The target is an oxidoreductase from Eggerthellaceae, possibly a single domain of it.

Target sequence: MENIGMLIDYEWCSGCHSCEVACQMEHGLPVGQTGISVHTVGPWEIAEDNWQYTHLALPTKQCTGCVTRRAKGKLASCAHHCQSKCLQVGPLEDLMAELSNKPSQALFFIQQL

Starting binder: SRRELKEAKKAIIESLIELHRRLSNILVSLMEGKEVSEEIIEVRKEVRRIRRRIKRTSSSGRRIILLLENIYTILTIIQMVKQQN

Predicted complex (target, then binder):
């Protein structure tokens, strides 16, 4: 089994939840279950004109890395349906090479069970 | 020696990758509503141990720096999620 990662750029995430629905449809998951979950932190005001309002797309335990789709040469379902193009799923070594020092970017390791 | 430095860097990178696996599991547990404060404390202790080892062996490099920064980013994300009620 290859090591799989998910690289997420939070700067562009709009919080639309399309990735959640795409994952559910691809994997036949029932309502309330998904391999990627979007969490909104805020909104609240920290100081004048300074707000906490962030959308965090996070992999769950149910993320499989979309191995079947990717084996056919297709993007992971969540990445394919992300209109902001803020998600990448693929071999961990490739994503580590793309990782930057941006404060709004995170690489998650996908547990394949 | 050069071989010894290469082996030290490899071991440090492997330790950092294992910390990423632990952090991913902590985040999953947190999203399930479980308490994770002890696990976060243990991760922060291990990060300090690894940073001391990097300094002692002069093992810094681009890949090690990026993996460390990613760990701190994930710890920040975990803190943001914990602050939600």
């Amino acid at each position: 089994m290859e090591n799989i990662g998910m690289l997420i750029d939070y700067e562009w995430c709009s919080g639309c939840h399309s990735c959640e629905v795409a994952c559910q449809m691809e994997h036949g998951l029932p309502v309330g279950q998904t391999g990627i979950s979007v969490h909104t932190v805020g909104p609240w005001e920290i100081a004048e004109d300074n707000w906490q309002y962030t959308h965090l797309a996070l992999p769950t335990k149910q993320c499989t890395g979309c191995v079947t789709r990717r084996a056919k040469g297709k993007l992971a379902s969540c990445a394919h349906h992300c209109q902001s193009k803020c998600l990448q799923v693929g071999p961990l070594e490739d994503l580590m090479a793309e990782l930057s020092n941006k404060p709004s970017q995170a690489l998650f390791f996908i547990q394949q069970l | 020696s050069r071989r010894e430095l290469k082996e030290a860097k490899k071991a440090i990178i492997e330790s950092l990758i294992e910390l990423h696996r632990r952090l991913s599991n902590i985040l999953v547990s947190l999203m399930e509503g479980k308490e994770v404060s002890e696990e976060i404390i243990e991760v922060r202790k291990e990060v300090r141990r690894i940073r001391r080892r990097i300094k002692r062996t002069s093992s810094s490099g681009r890949r090690i720096i990026l993996l460390l920064e990613n760990i701190y980013t994930i710890l920040t994300i975990i803190q943001m999620v914990k602050q939600q009620n």

All structures here are computed, and effects on binding are judged from those predictions rather than measured.

We begin by giving the binder Val28Gln, and it is predicted to bind the target far worse. Val28, on the binder's first helix, rests against the target's Lys61. With the longer, polar glutamine, the binder has no reliable predicted placement, so contacts cannot tell us why. We keep valine.

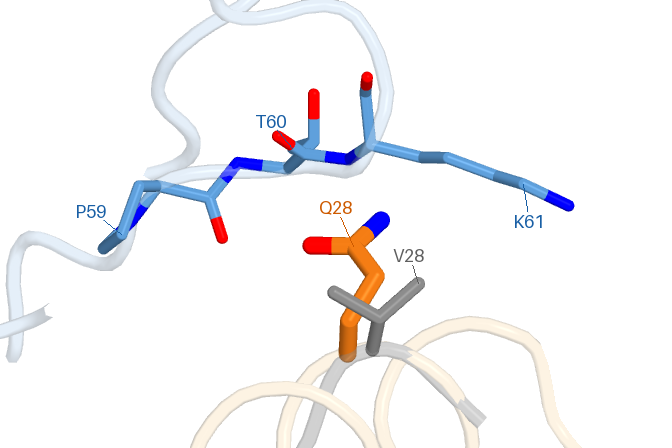
Val28Gln overlaid on the earlier pose, with the old side chain gray, the new one orange, and target Pro59, Thr60 and Lys61 blue. In every panel, a dashed line is a polar contact in that particular model; the text follows the consensus of the predictions, so the two can differ.

The next step pairs Arg63His with Leu67Lys on the third helix, and predicted affinity is sharply down. Both original residues touch the target's Met96, and Arg63 forms a salt bridge with its Glu93. The variant finds no convincing pose. Losing that bridge or putting a charge against methionine could be responsible, and we keep neither substitution.

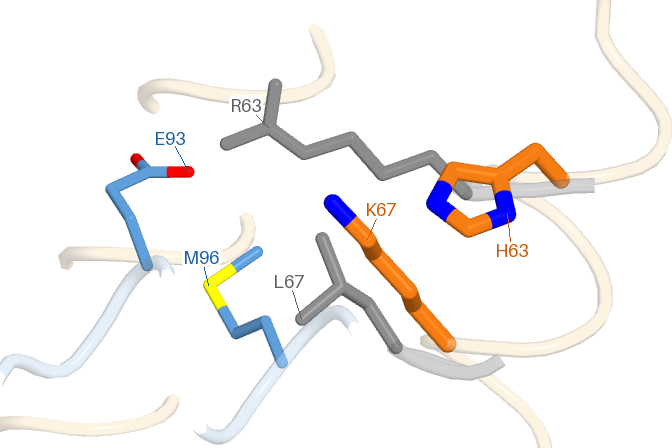
Arg63His and Leu67Lys overlaid on the earlier pose, beside target Glu93 and Met96.

Now look at His20Trp, on the first helix. The prediction is greatly reduced binding. His20 lies against the target's Phe109, whereas the tryptophan variant cannot be placed with confidence. Perhaps the double ring is too bulky here. Histidine stays.

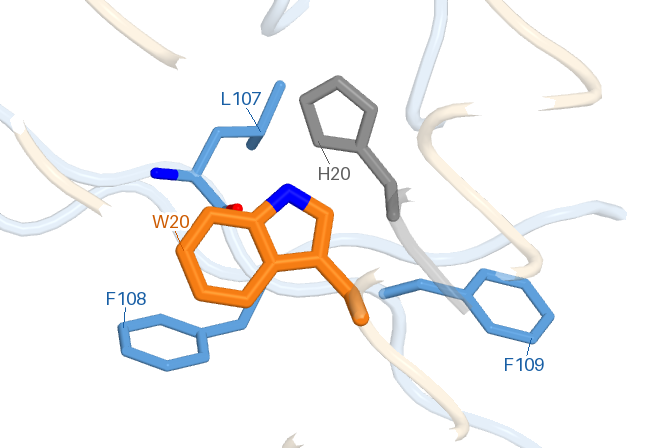
His20Trp with target Leu107, Phe108 and Phe109.

If we give the binder Leu5Glu, Ser29Asp and Ser59Leu, it is predicted to bind better. Positions 5 and 29 are on the first helix, and 59 is in a loop. None touches the target consistently, before or after, so contacts do not explain the gain. All three enter the working design, our best so far.

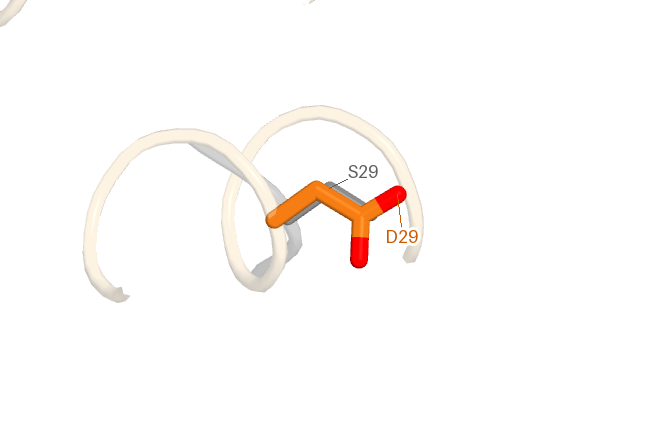
Ser29Asp, with no target residue near enough to draw.

For Thr73Ile, on the third helix, predicted affinity is essentially flat. Threonine touches the target's Ala106, while isoleucine meets Pro103 and Gln105 instead. This looks like an even trade of packing, and we retain threonine.

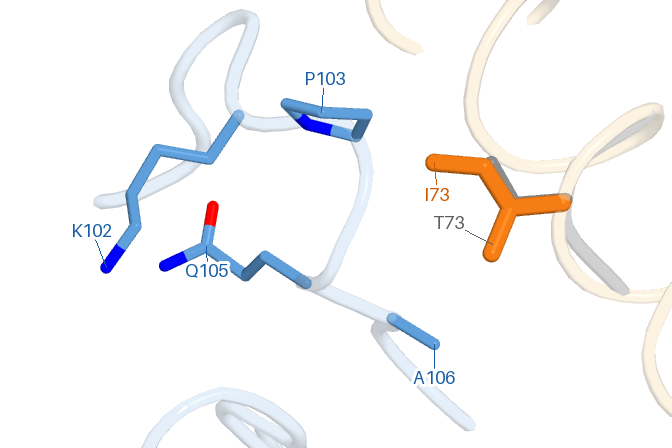
Thr73Ile with target Lys102, Pro103, Gln105 and Ala106.

Consider Val28Gln again, now with Glu69Arg on the third helix. The prediction is enhanced binding. Where valine simply touches the target's Lys61, Gln28 hydrogen-bonds to the backbone of Pro59 and Lys61 and lies along Thr60 and Lys61. Arg69 turns a glancing contact with the target's Asn101 into packing and a hydrogen bond, and the binder's Glu32 gains a salt bridge to Lys61.

Both substitutions join the working design. Since Val28Gln alone fares badly in the starting binder, its value seems to depend on the surrounding sequence, and we cannot divide the credit here.

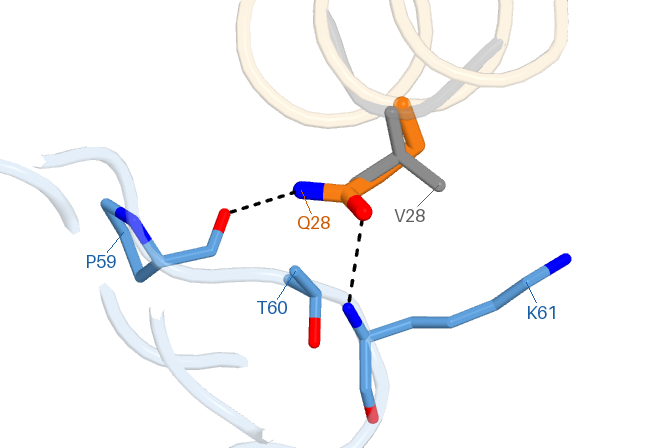
Val28Gln with target Pro59, Thr60 and Lys61.

Give the third helix Asn70Phe and Ile74Val, and the binder is expected to bind far worse. Phe70 preserves contact with the target's Leu99 and Leu107 and adds Met96, but cannot make asparagine's hydrogen bond to the Leu107 backbone. The smaller Val74 still reaches the target's Phe108. Other contacts shift too, with binder Ile17 leaving Phe109 and Ile77 leaving Leu56. The missing hydrogen bond is a plausible cause, though not an isolated one. We drop both.

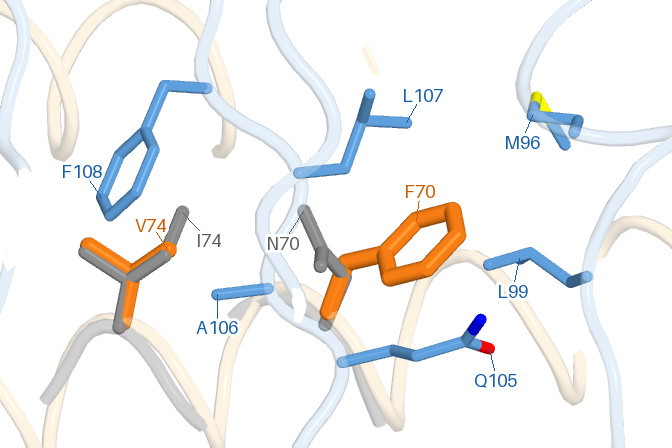
Asn70Phe and Ile74Val with target Met96, Leu99, Leu107 and Phe108.

With Lys10Glu, Met31Val and Arg69Lys, predicted affinity is down. On the first helix, position 10 has no lasting target contact either way, but Met31 spans the target's His39, Leu58 and Thr60, and valine reaches only His39. Lys69 merely brushes the target's Asn101, without arginine's hydrogen bond. Reach may matter at both sites, and the working design stands.

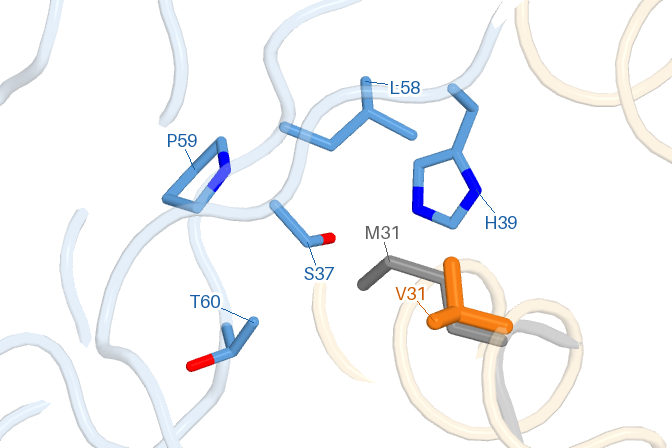
Met31Val with target His39, Leu58 and Thr60.

Turn to Ile77Arg, on the third helix. The prediction is reduced binding. Either side chain sits against the target's Tyr10 and Leu56, a largely nonpolar patch that probably suits isoleucine better than a charge. Elsewhere, the binder's Arg69 gains hydrogen bonds to the target backbone, while Gln28 loses its bond to the target's Lys61. We keep isoleucine.

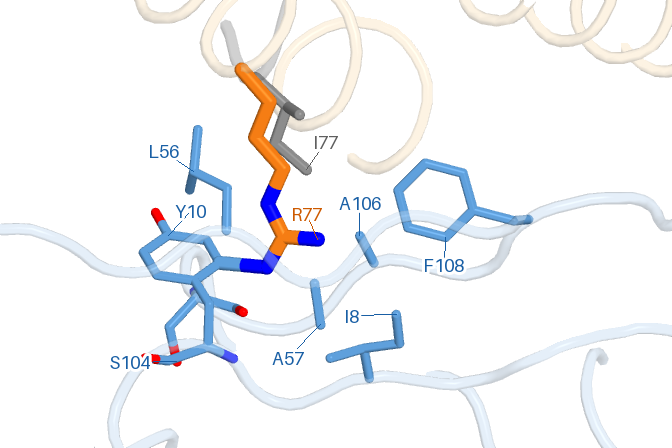
Ile77Arg with target Tyr10, Leu56 and neighbouring residues.

If the binder receives Ile17Arg, Arg62Lys and Leu67Thr, it is predicted to bind far worse. Ile17, on the first helix, covers the target's Phe109. On the third, Leu67 meets the target's Met96, and Arg62 only grazes that region. No dependable complex emerges for the variant, possibly because hydrophobic contacts are handed to polar side chains. None is carried forward.

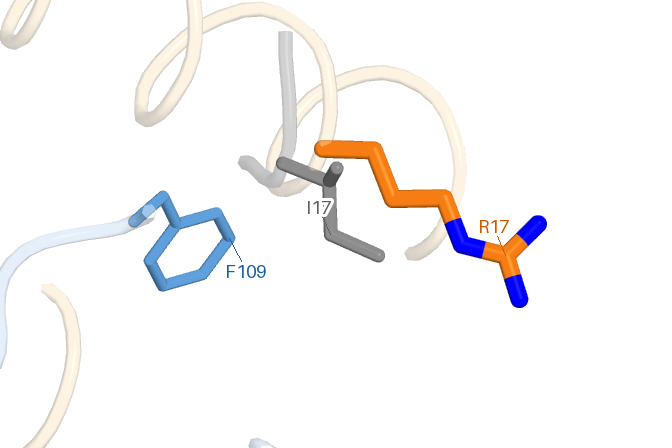
Ile17Arg overlaid on the earlier pose, beside target Phe109.

For Arg69Leu with Asn70Leu, predicted affinity falls steeply. The original side chains hydrogen-bond to the target's Asn101 and Leu107 backbone, respectively. Leucine's side chain can do neither, which may be why the binder's position becomes uncertain. We set this pair aside.

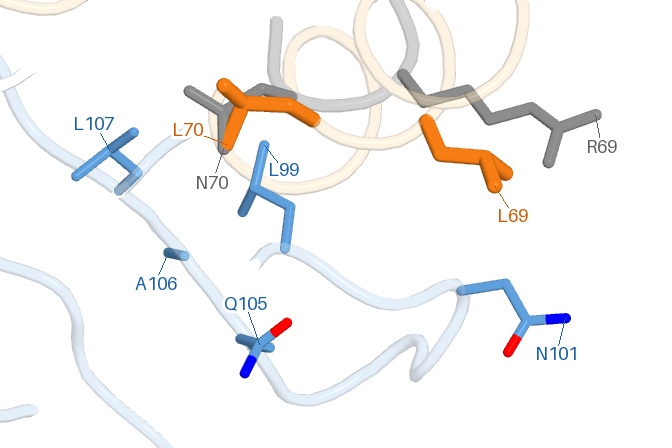
Arg69Leu and Asn70Leu with target Leu99, Asn101 and Leu107.

The following step combines Asn70Met, Thr76Ile and Gln83Glu, all on the third helix. The prediction is much weaker binding, with no trustworthy pose. Thr76 and Gln83 have no steady target partner to lose, so suspicion falls on removing Asn70's bond to the target backbone, although the other substitutions could contribute. The working design is unchanged.

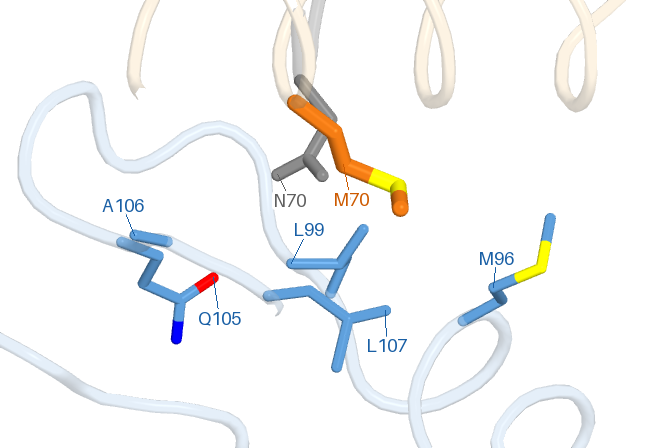
Asn70Met with target Met96, Leu99 and Leu107.

Given Met31Tyr and Asn70Leu, the binder is expected to bind far worse. Tyr31 retains the target's His39 and Leu58 but loses Thr60. Leu70 still nestles against the target's Leu99 and Leu107, without the backbone hydrogen bond. The binder's His20 now bonds to that backbone, apparently without making up the loss, and Met80 leaves the target's Leu56. We take neither substitution.

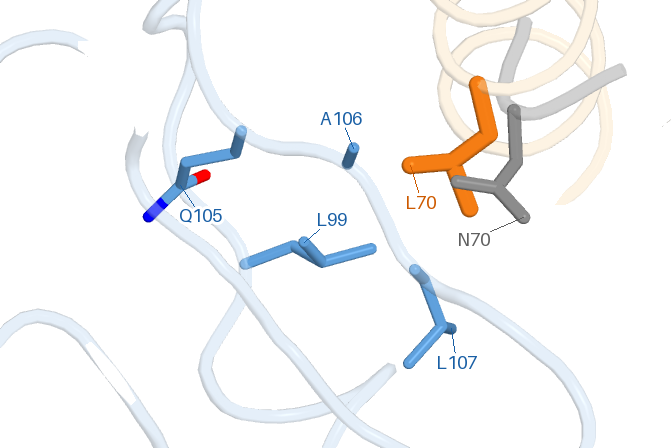
Asn70Leu with target Leu99, Gln105, Ala106 and Leu107.

With Ile17Leu, Arg63His and Leu66Met, predicted affinity is about level. Leu17 keeps the contact with the target's Phe109, and His63 settles against Met96, which arginine by now only skims. Met66, on the third helix, touches the target's Ser100 as well as Leu99. The binder's Ile77 gains Phe108, but Glu32 loses its salt bridge to Lys61. These shifts may cancel out, and we stay with the working design.

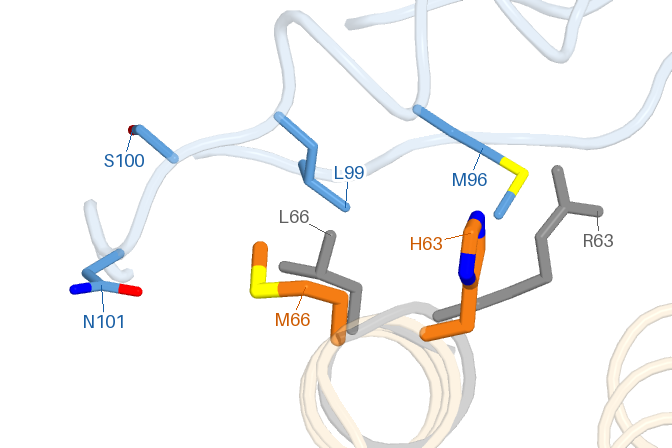
Arg63His and Leu66Met with target Met96, Leu99, Ser100 and Asn101.

Now take His20Leu. The prediction is stronger binding. Histidine leans on the target's Phe109, while leucine engages Leu107, and the binder's Arg21 and Ser24 now pack against Phe109. Farther away, binder Gln28 moves a backbone hydrogen bond from Lys61 to Thr60, and Thr73 leaves Ala106. A moderately sized hydrophobic residue seems to fit this nonpolar strand better than histidine or bulky tryptophan. Leu20 enters the working design.

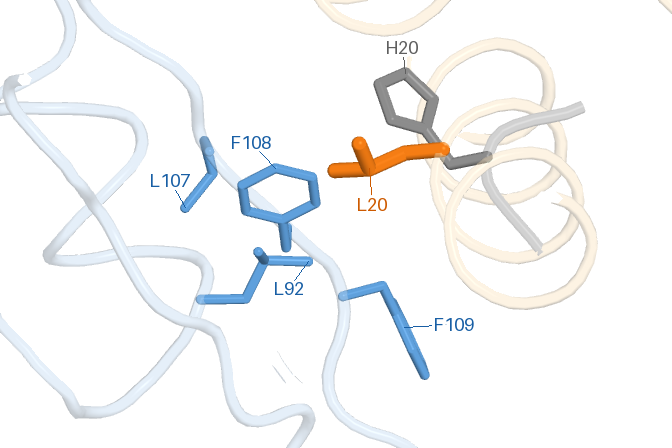
His20Leu with target Leu92, Leu107, Phe108 and Phe109.

If we introduce Met31Leu, Arg69Glu and Ile74Phe, the binder is predicted to bind worse. Leu31 holds the target's His39 and Leu58 but misses Thr60. Arg69 at this point hydrogen-bonds to the target backbone at Ser100, Lys102 and Gln105; glutamate cannot donate those bonds and scarcely reaches Asn101. Phe74, like isoleucine, contacts the target's Phe108. The visible losses are at 31 and 69, though their effects cannot be separated. We keep none of the three.

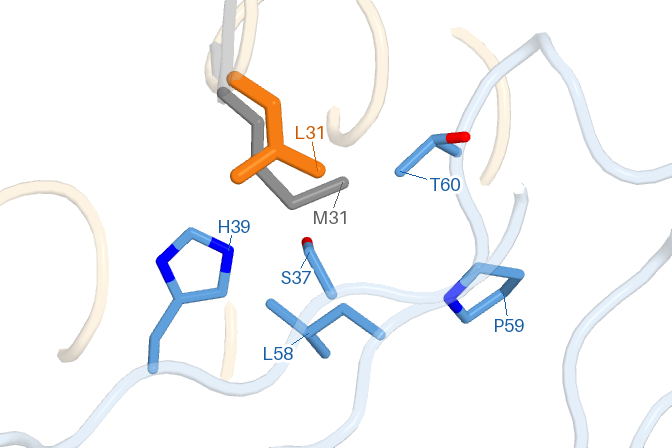
Met31Leu with target His39, Leu58 and Thr60.

For Leu20Glu, predicted affinity is far down. Glutamate still touches the target's Leu107, but probably pays heavily for bringing a charge out of water onto a hydrophobic surface. The binder's Gln28 also loses its hydrogen bond to the target's Pro59 backbone. Leucine stays.

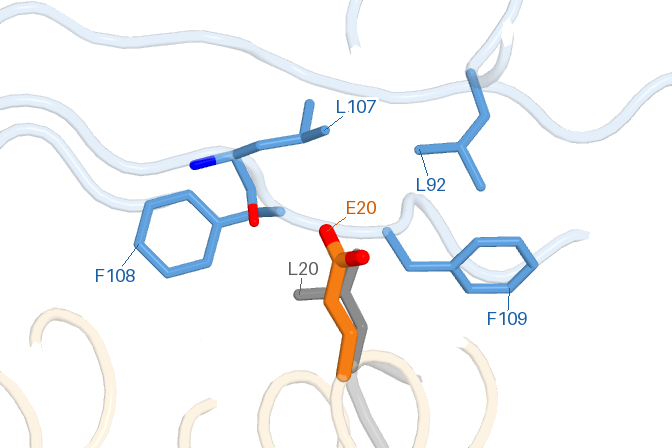
Leu20Glu with target Leu92, Leu107, Phe108 and Phe109.

The best design overall therefore carries Leu5Glu, His20Leu, Val28Gln, Ser29Asp, Ser59Leu and Glu69Arg. Its interface is modelled with confidence, and it is predicted to bind far better than the starting binder.

Final binder: SRREEKEAKKAIIESLIELLRRLSNILQDLMEGKEVSEEIIEVRKEVRRIRRRIKRTSLSGRRIILLLRNIYTILTIIQMVKQQN

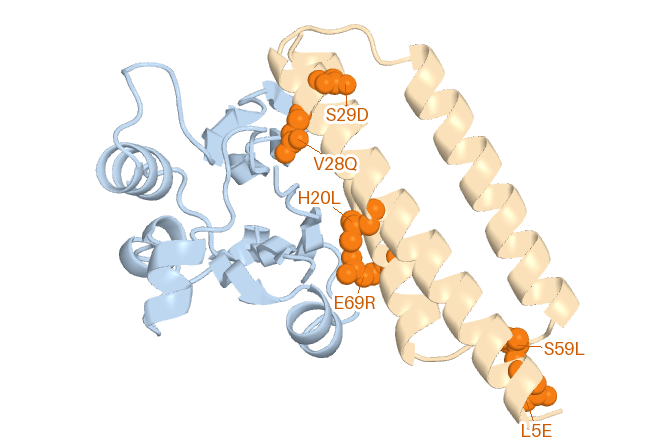
The final complex, with the target pale blue, the binder pale orange, and side chains that differ from the start as orange spheres.

So what does this target want? The predictions favor a hydrophobic face built from the binder's first and third helices. Ile17, Leu20, Leu27 and Ile74 cover the target strand from Leu107 to Phe109, while Leu66 and Leu67 meet its Leu99 and Met96. Long, flexible Met31 reaches across the target's His39, Leu58 and Thr60, and Ile77 and Met80 gather around its Leu56.

They also favor polar side chains that grip the target's backbone: Asn70 at Leu107, Arg69 at Ser100, Lys102 and Gln105, and, in this sequence background, Gln28 at Pro59 and Thr60. The binder's Ser24 and Gln84 make backbone bonds too, though neither is varied here. Acidic Asp29 and Glu32 pair with the target's Lys61 in the final model.

The predictions argue against tryptophan or glutamate at binder position 20 and arginine at 77. With less certainty, because those substitutions come in groups, they discourage polar residues at 17 and 67 and replacing Met31, Arg69 or Asn70. In particular, every variant that trades Asn70 for a hydrophobic side chain is predicted to bind far worse.